A seminar on one protein surface: binding the helical face of RecX from Ruminococcus

The target is the regulatory protein RecX from Ruminococcus, or possibly one domain of it. RecX proteins are best known for regulating the recombinase RecA. The site is a hard one to read at a glance. It is mostly helical, with greasy leucine, valine and methionine side chains, a generous share of tyrosines, and many arginines and lysines around them. Acidic residues are few. A binder must therefore cover oily surface while living beside a lot of positive charge. The binder here was a minibinder of 72 residues, and edits were tried in rounds, each on the best design so far, which I will call the parent sequence.

No experiment has tested any of this: the structures and the outcomes alike are computed predictions.

Target sequence: MTVTDIRPVTKRKYRVEIEGQLAFILYKGELSRYRIVCGEEIREQDFSEIMNEVLPLRAKRYAMNLLVKMDRTEQEIREKLKKSGYPAEVARKAVDYVKSYGYIDDERYAVHYFERYKDSLSVRQISWKLRQKGVDAGLIEKAAEKAEPDDHEQVIRALVEKRLRNRAEVTEKDIRKLEAYLARRGFYGEEIWKVLKDCRFSAGEKTIE
Starting binder sequence: SLELEPDDSKLKVLKKINAEILAEMQIKSLERKLERKKEKILKSKDSDEEKRRKIEKEEEKTKKKIEKIAKQ

Folding the sequences together gives this model.
Amino acid sequence: MTVTDIRPVTKRKYRVEIEGQLAFILYKGELSRYRIVCGEEIREQDFSEIMNEVLPLRAKRYAMNLLVKMDRTEQEIREKLKKSGYPAEVARKAVDYVKSYGYIDDERYAVHYFERYKDSLSVRQISWKLRQKGVDAGLIEKAAEKAEPDDHEQVIRALVEKRLRNRAEVTEKDIRKLEAYLARRGFYGEEIWKVLKDCRFSAGEKTIE
Amino acid sequence: SLELEPDDSKLKVLKKINAEILAEMQIKSLERKLERKKEKILKSKDSDEEKRRKIEKEEEKTKKKIEKIAKQ
Repeated sequence: MTVTDIRPVTKRKYRVEIEGQLAFILYKGELSRYRIVCGEEIREQDFSEIMNEVLPLRAKRYAMNLLVKMDRTEQEIREKLKKSGYPAEVARKAVDYVKSYGYIDDERYAVHYFERYKDSLSVRQISWKLRQKGVDAGLIEKAAEKAEPDDHEQVIRALVEKRLRNRAEVTEKDIRKLEAYLARRGFYGEEIWKVLKDCRFSAGEKTIE
Repeated sequence: SLELEPDDSKLKVLKKINAEILAEMQIKSLERKLERKKEKILKSKDSDEEKRRKIEKEEEKTKKKIEKIAKQ
């Protein structure tokens, strides 16, 4: 296998291409250690050591560092490993490691996500965000059922009450702001109007001359 | 973006495991350095007995460094 390109990514890290394709990212000292030179063949022993010993431990630690910062989905870990230049086989092993010990679990993630946001976002918005994080649709449905979110009318009423808590008077401008606020949280206009029609009625009564 | 924080007990476990992986990486790096030093000694012009003595000295140094990391 012939090294076809070596490019710096940072001061310390180098992108190494073998046979015209990205193989891995290595530190500067590792280029010297493994005699990685553009136009030359990499020794099979060195390639095996990089792929089976050096990078797997590095990838595991990288994944664990990500999890120390926040909980993550399987897809988020896969994508960050890929973007950091880890070979697919190395990334797969790191993902399997964190899954096997329960450090990631998309079903648990989805349930916790619903519990965290069910009082402030629509089920549709929560589901959309979980899909963007790569959680399977079936797990999202199970998580929604397990979290038992209140129906949207109840959630909207609680949000409206919270935002109007210290208001002596509700104006039409306030109602338009509430509509925009609730729309951004993923509620449909019909659901929003069901709650806010009562506020407009009250606002209209206060403004009757 | 909406994110989830790990709880305190999970965070403690994650930090412990992260430190253990770091220790394993350090130990393997020391072992790789030792193997390179042994290769250089074996290719030198020293006698076989002097090569053996130098290798034993480097092995003992590496063993002591590994023991310090394992005790953390």

In the starting model, the binder's first few residues formed a loop near the target's Asp71, Tyr109 and Tyr113. Its first helix then ran past Met64 and Arg61 towards Arg33. As each round is introduced, try to guess how it fared.

The first round paired I17F with E24V, both on the binder's first helix. Ile17 had packed against the target's Met64 and Tyr103, and Glu24 against Leu57. Predicted affinity fell, and the parent sequence was kept. The binder settled into a different pose, with Phe17 against Leu57, Lys60, Arg61, Met64 and Tyr97, while Val24 still met Leu57. Perhaps the bulkier ring helped to force that shift, but the round cannot separate the two edits.

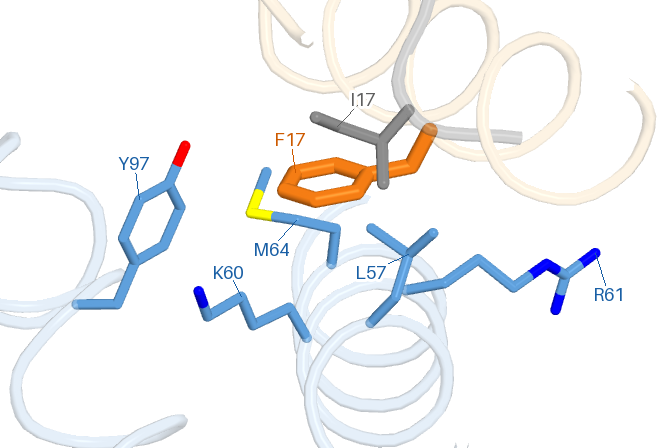
I17F with the old binder laid onto the new pose, old side chain gray, new one orange, and target residues Leu57, Lys60, Arg61, Met64 and Tyr97 blue. Dashes in these pictures mark polar contacts in a single prediction; the discussion ignores those that don't recur across predictions.

The next round combined K10R and N18L. Lys10 had made a salt bridge with Asp71 and a hydrogen bond to the backbone of Tyr103, despite the nearby positive charge of Arg108. Asn18 had hydrogen-bonded to Arg61 and Asn65 and touched Met64. The pair was predicted to be beneficial, and both edits were carried forward. Arg10 kept all of its predecessor's interactions, while Leu18 gave up the hydrogen bonds and packed on Arg61 and Asn65. One likely factor is that nonpolar leucine costs less to bury than asparagine, though the two edits were never tested apart.

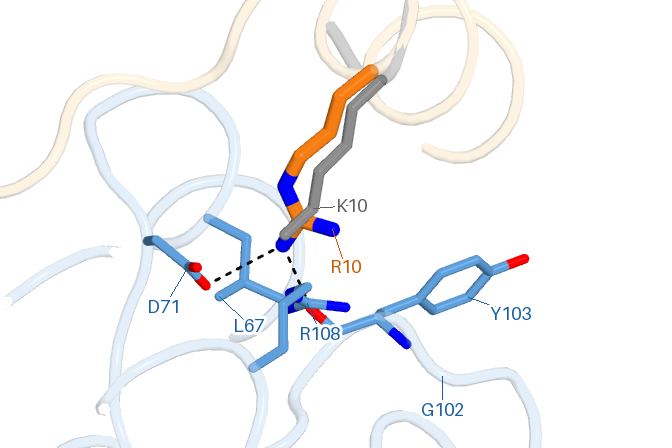
K10R beside target residues Leu67, Asp71, Gly102, Tyr103 and Arg108.

Then came L4F with S29N. Leu4, in the opening loop, shared a backbone-to-backbone hydrogen bond with Asp71 and packed on Tyr109, His112, Tyr113 and Arg116. Ser29, on the helix, had no steady contact. The round was predicted to be neutral, and the parent sequence stood. Phe4 reproduced every one of leucine's contacts, and Asn29 only grazed Arg33. One nonpolar side chain had replaced another, which may be why so little changed.

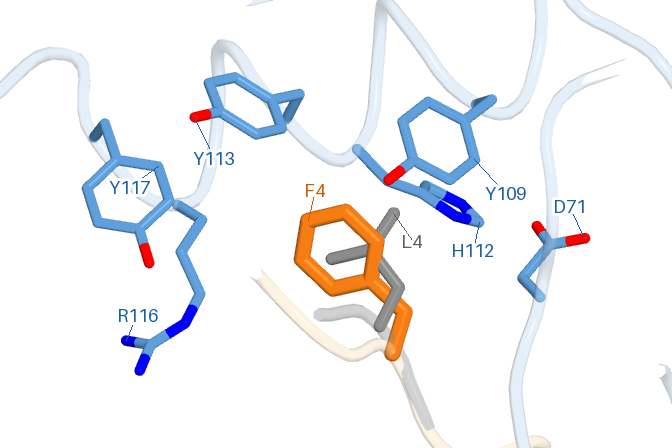
L4F beside target residues Asp71, Tyr109, His112, Tyr113, Arg116 and Tyr117.

L4F returned in the following round, now with I17L and M25E. Leu4 and Ile17 held the contacts already described, and Met25 packed on Leu57 and Arg61. The modelled interaction became much weaker, so none of the three was kept. Phe4 now touched only Asp71, without the backbone hydrogen bond. Leu17 added Tyr101 to its neighbours, and Glu25 gained a salt bridge with Arg61. The lost loop contacts probably outweighed those gains, but which edit dislodged the loop is unclear.

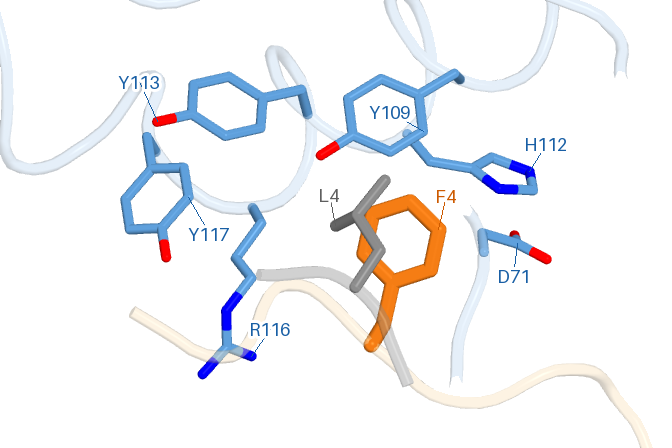
L4F, from the round with I17L and M25E, beside target residues Asp71, Tyr109, His112, Tyr113, Arg116 and Tyr117.

Another round joined L14M to R32H. Leu14 sat among Met64, Leu67, Val68 and Tyr103. Arg32 made a salt bridge with Glu53 and packed on Glu49, with the like charge of Arg33 close by. Predicted affinity dropped sharply, and the parent sequence was retained. Met14 kept all four neighbours. His32 hydrogen-bonded to Arg33 and Glu49 but lost the salt bridge. Histidine is usually uncharged near neutral pH, so it was plausibly a poorer partner for the acids.

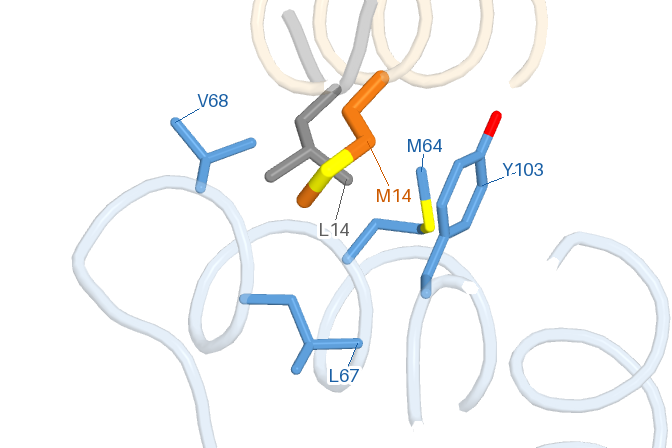
L14M beside target residues Met64, Leu67, Val68 and Tyr103.

E3D and I21V were tried together next. Glu3 touched Met70, and its backbone hydrogen-bonded to Tyr117; Ile21 packed on Lys60 and Arg61. This pair scored far below the parent sequence and was dropped. Asp3 kept both interactions, whereas Val21 kept Arg61 and lost Lys60. Valine is smaller than isoleucine, which may account for the missing contact, but the contacts do not explain so large a fall.

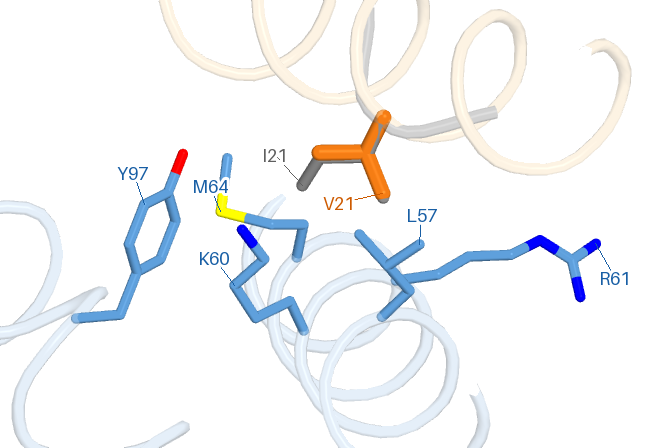
I21V beside target residues Leu57, Lys60, Arg61, Met64 and Tyr97.

In the round after that, L4F, M25E and R32H were combined. The old residues were the loop's Leu4 against Asp71 and the tyrosines, Met25 on Leu57 and Arg61, and Arg32 beside Glu49 and Glu53. The result was strongly deleterious by prediction, and the parent sequence survived again. The model could not place this binder reliably, so there are no new contacts to interpret and no single edit to blame.

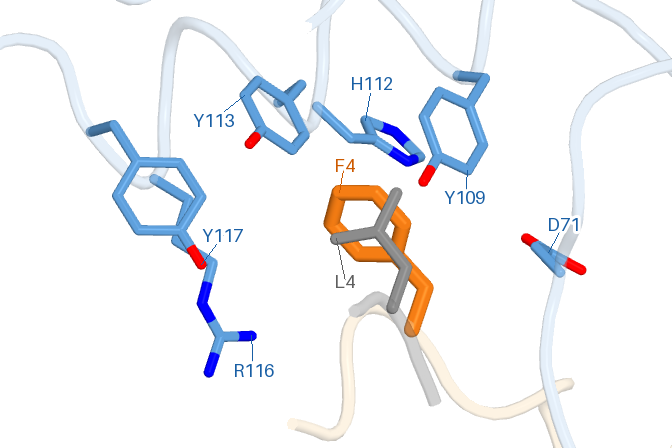
L4F, from the round with M25E and R32H, beside target residues Asp71, Tyr109, His112, Tyr113, Arg116 and Tyr117.

The next set was L18Y, L22V and R36Q. Leu18 packed on Arg61 and Asn65, and Leu22 on Arg61. Arg36 lay against Arg33 and hydrogen-bonded to its backbone. Predicted affinity hardly moved, and the edits were not adopted. Tyr18 reached Met64 as well, Val22 still met Arg61, and Gln36 hydrogen-bonded to Arg33. Elsewhere, Arg32 lost its salt bridge with Glu53. Gains and losses may simply have cancelled.

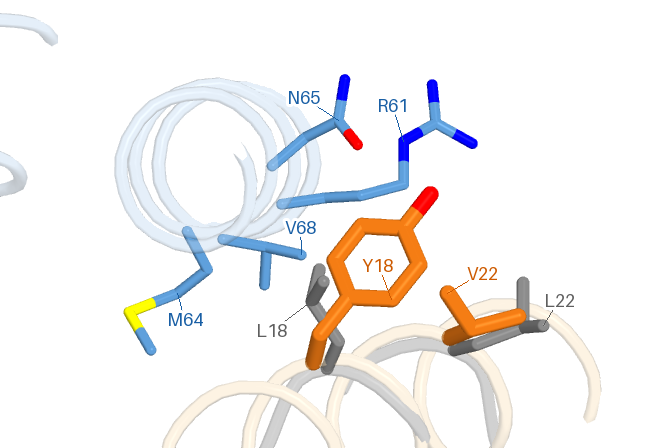
L18Y and L22V beside target residues Arg61, Met64, Asn65 and Val68.

L14M and M25E then reappeared, this time with S29N. Leu14 still had its four neighbours, Met25 lay on Leu57 and Arg61, and Ser29 touched nothing steadily. The trio scored above the parent sequence and became part of it. Glu25 kept its packing and added a salt bridge with Arg61. Met14 held Met64, Leu67 and Tyr103 but not Val68, and Asn29 grazed Arg33. Arg10 lost its interactions with Asp71 and Tyr103. An acid facing a basic patch is a reasonable explanation for the gain, but no round isolated it.

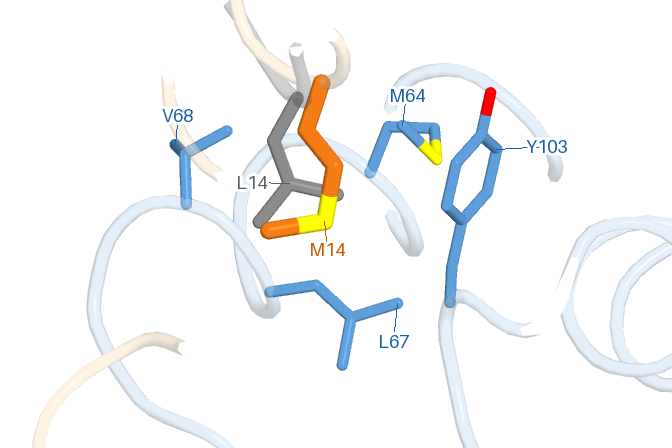
L14M, from the round with M25E and S29N, beside target residues Met64, Leu67, Val68 and Tyr103.

On this new parent, the edits were L4V, L11I and N29S. Leu4 still held Asp71, the two tyrosines, His112 and Arg116; Leu11 packed on Val68; Asn29 only brushed Arg33. The modelled interaction got weaker, and the parent was unchanged. Val4 kept the backbone hydrogen bond but no longer met Arg116, and Ile11 had only a slight touch on Val68. Valine's shorter side chain may have left the loop less well packed, though all three edits share the result.

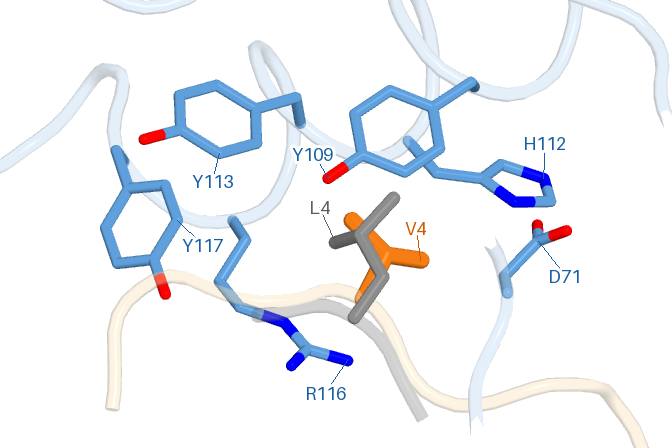
L4V beside target residues Asp71, Tyr109, His112, Tyr113, Arg116 and Tyr117.

E3V and R36Y followed. Glu3 had its contact with Met70 and its backbone hydrogen bond to Tyr117. Arg36 hydrogen-bonded to the backbone of Arg33, with Arg35's like charge nearby. The outcome was predicted to be neutral, so the parent carried on. Val3 kept Met70 but lost the hydrogen bond, while Tyr36 packed on Ser32 and Arg33. Replacing arginine also removed a positive charge from beside Arg35, which may have offset some of the losses.

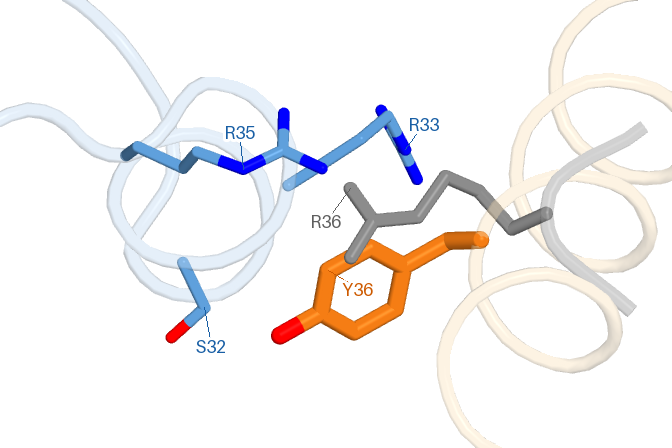
R36Y beside target residues Ser32, Arg33 and Arg35.

The following round held E5I, I17L and E25P. Glu5 barely reached Asp71, Ile17 packed on Met64, and Glu25 had both its packing and its salt bridge with Arg61. Predicted affinity collapsed, and nothing was kept. No trustworthy placement emerged, so the new contacts are unknown. Proline cannot supply the usual backbone hydrogen bond within a helix, making E25P a plausible culprit, but not a proven one.

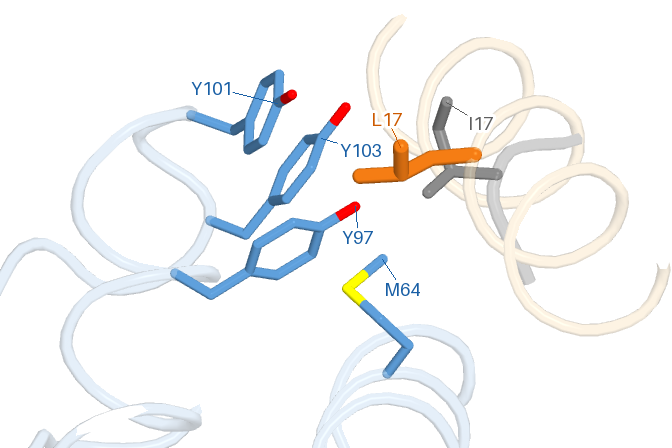
I17L, from the round with E5I and E25P, beside target residues Met64, Tyr97, Tyr101 and Tyr103.

L2H, L4M and R36G came next. Leu2 packed on Lys129, and its backbone hydrogen-bonded to Lys133; Leu4 and Arg36 were as before. The edited binder scored level with the parent sequence, which was left alone. His2 only skimmed Arg116. Met4 kept the Asp71 hydrogen bond, Tyr109, His112 and Tyr113, and Gly36 touched nothing. Arg10 regained its salt bridge with Asp71, which may have helped to balance the losses.

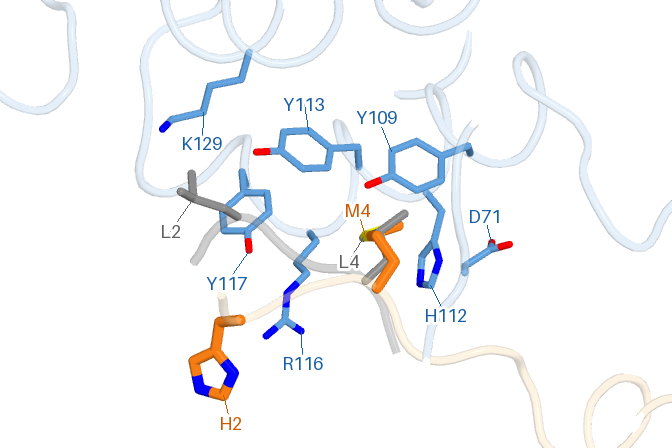
L4M and L2H beside target residues Asp71, Tyr109, His112, Tyr113, Arg116, Tyr117 and Lys129.

Another round brought P6F, I17L and L22S. Pro6 lay on Val68, Lys69 and Met70, Ile17 on Met64, and Leu22 on Arg61. Predicted affinity rose, and all three edits were carried forward. Phe6 moved onto Asp71 and Arg108, Leu17 met Tyr101 as well as Met64, and Ser22 barely touched Arg61. An aromatic ring can pack favorably against a positively charged arginine, so Phe6 may have contributed, though the credit is shared.

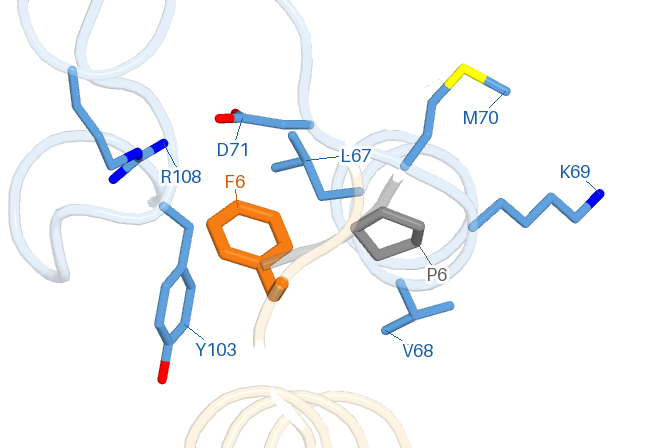
P6F beside target residues Leu67, Val68, Lys69, Met70, Asp71, Tyr103 and Arg108.

L4F, F6P and R32H were then made together. Leu4 held its usual contacts, Phe6 lay on Asp71 and Arg108, and Arg32 now bridged both Glu49 and Glu53. The combination was predicted to be severely deleterious, and the parent sequence stayed in place. Phe4 matched leucine's contacts, but Pro6 touched only Met70, and His32 lost both salt bridges while hydrogen-bonding to Arg33. Weaker charge pairing at position 32 is again a likely part of the story.

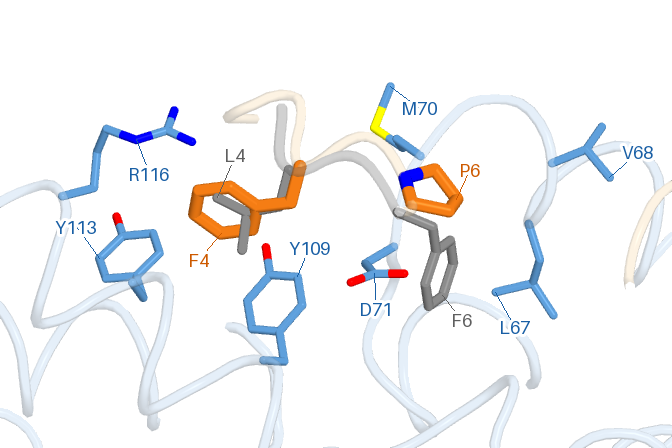
L4F and F6P beside target residues Leu67, Val68, Met70, Asp71, Tyr109, Tyr113 and Arg116.

The best design overall was therefore the one from the round with P6F, I17L and L22S, which also carried K10R, L14M, N18L, M25E and S29N. It scored far above the starting binder, as a prediction.

Final binder sequence: SLELEFDDSRLKVMKKLLAEISAEEQIKNLERKLERKKEKILKSKDSDEEKRRKIEKEEEKTKKKIEKIAKQ

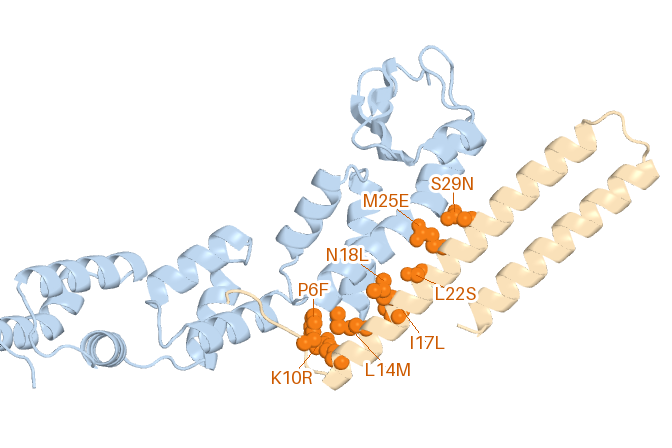
The whole final complex, target pale blue and binder pale orange, with the side chains that differ from the start shown as orange spheres.

What, then, does this target want? The predictions favor a nonpolar side chain at binder position 4, beside Asp71, Tyr109 and Tyr113. Leucine was never bettered there; phenylalanine and methionine each appeared in a neutral round, but phenylalanine also appeared in three poor ones. Along the helix, positions 14, 17, 18 and 21 carry the greasy contact with Met64 and its neighbors. Leucine or methionine can serve at 14, leucine is the current choice at 17 and 18, and isoleucine is the safer choice at 21.

Charge matters at the edges. Arginine at 32 can pair with Glu49 and Glu53, and histidine there appeared only in rounds that fell sharply, always with other edits. Glutamate at 25 can pair with Arg58 and Arg61, yet it featured in both good and bad combinations, so its value depends on company or remains unresolved. Phenylalanine at 6, against Asp71 and Arg108, and arginine at 10 are favored with similar caution.

Positions 22 and 36 look more forgiving: varied replacements there appeared in rounds that held level or improved. The things to avoid, on present evidence, are proline within the helix, histidine in place of Arg32, and trimming Ile21. Each warning comes from combined edits, so each would be worth testing alone.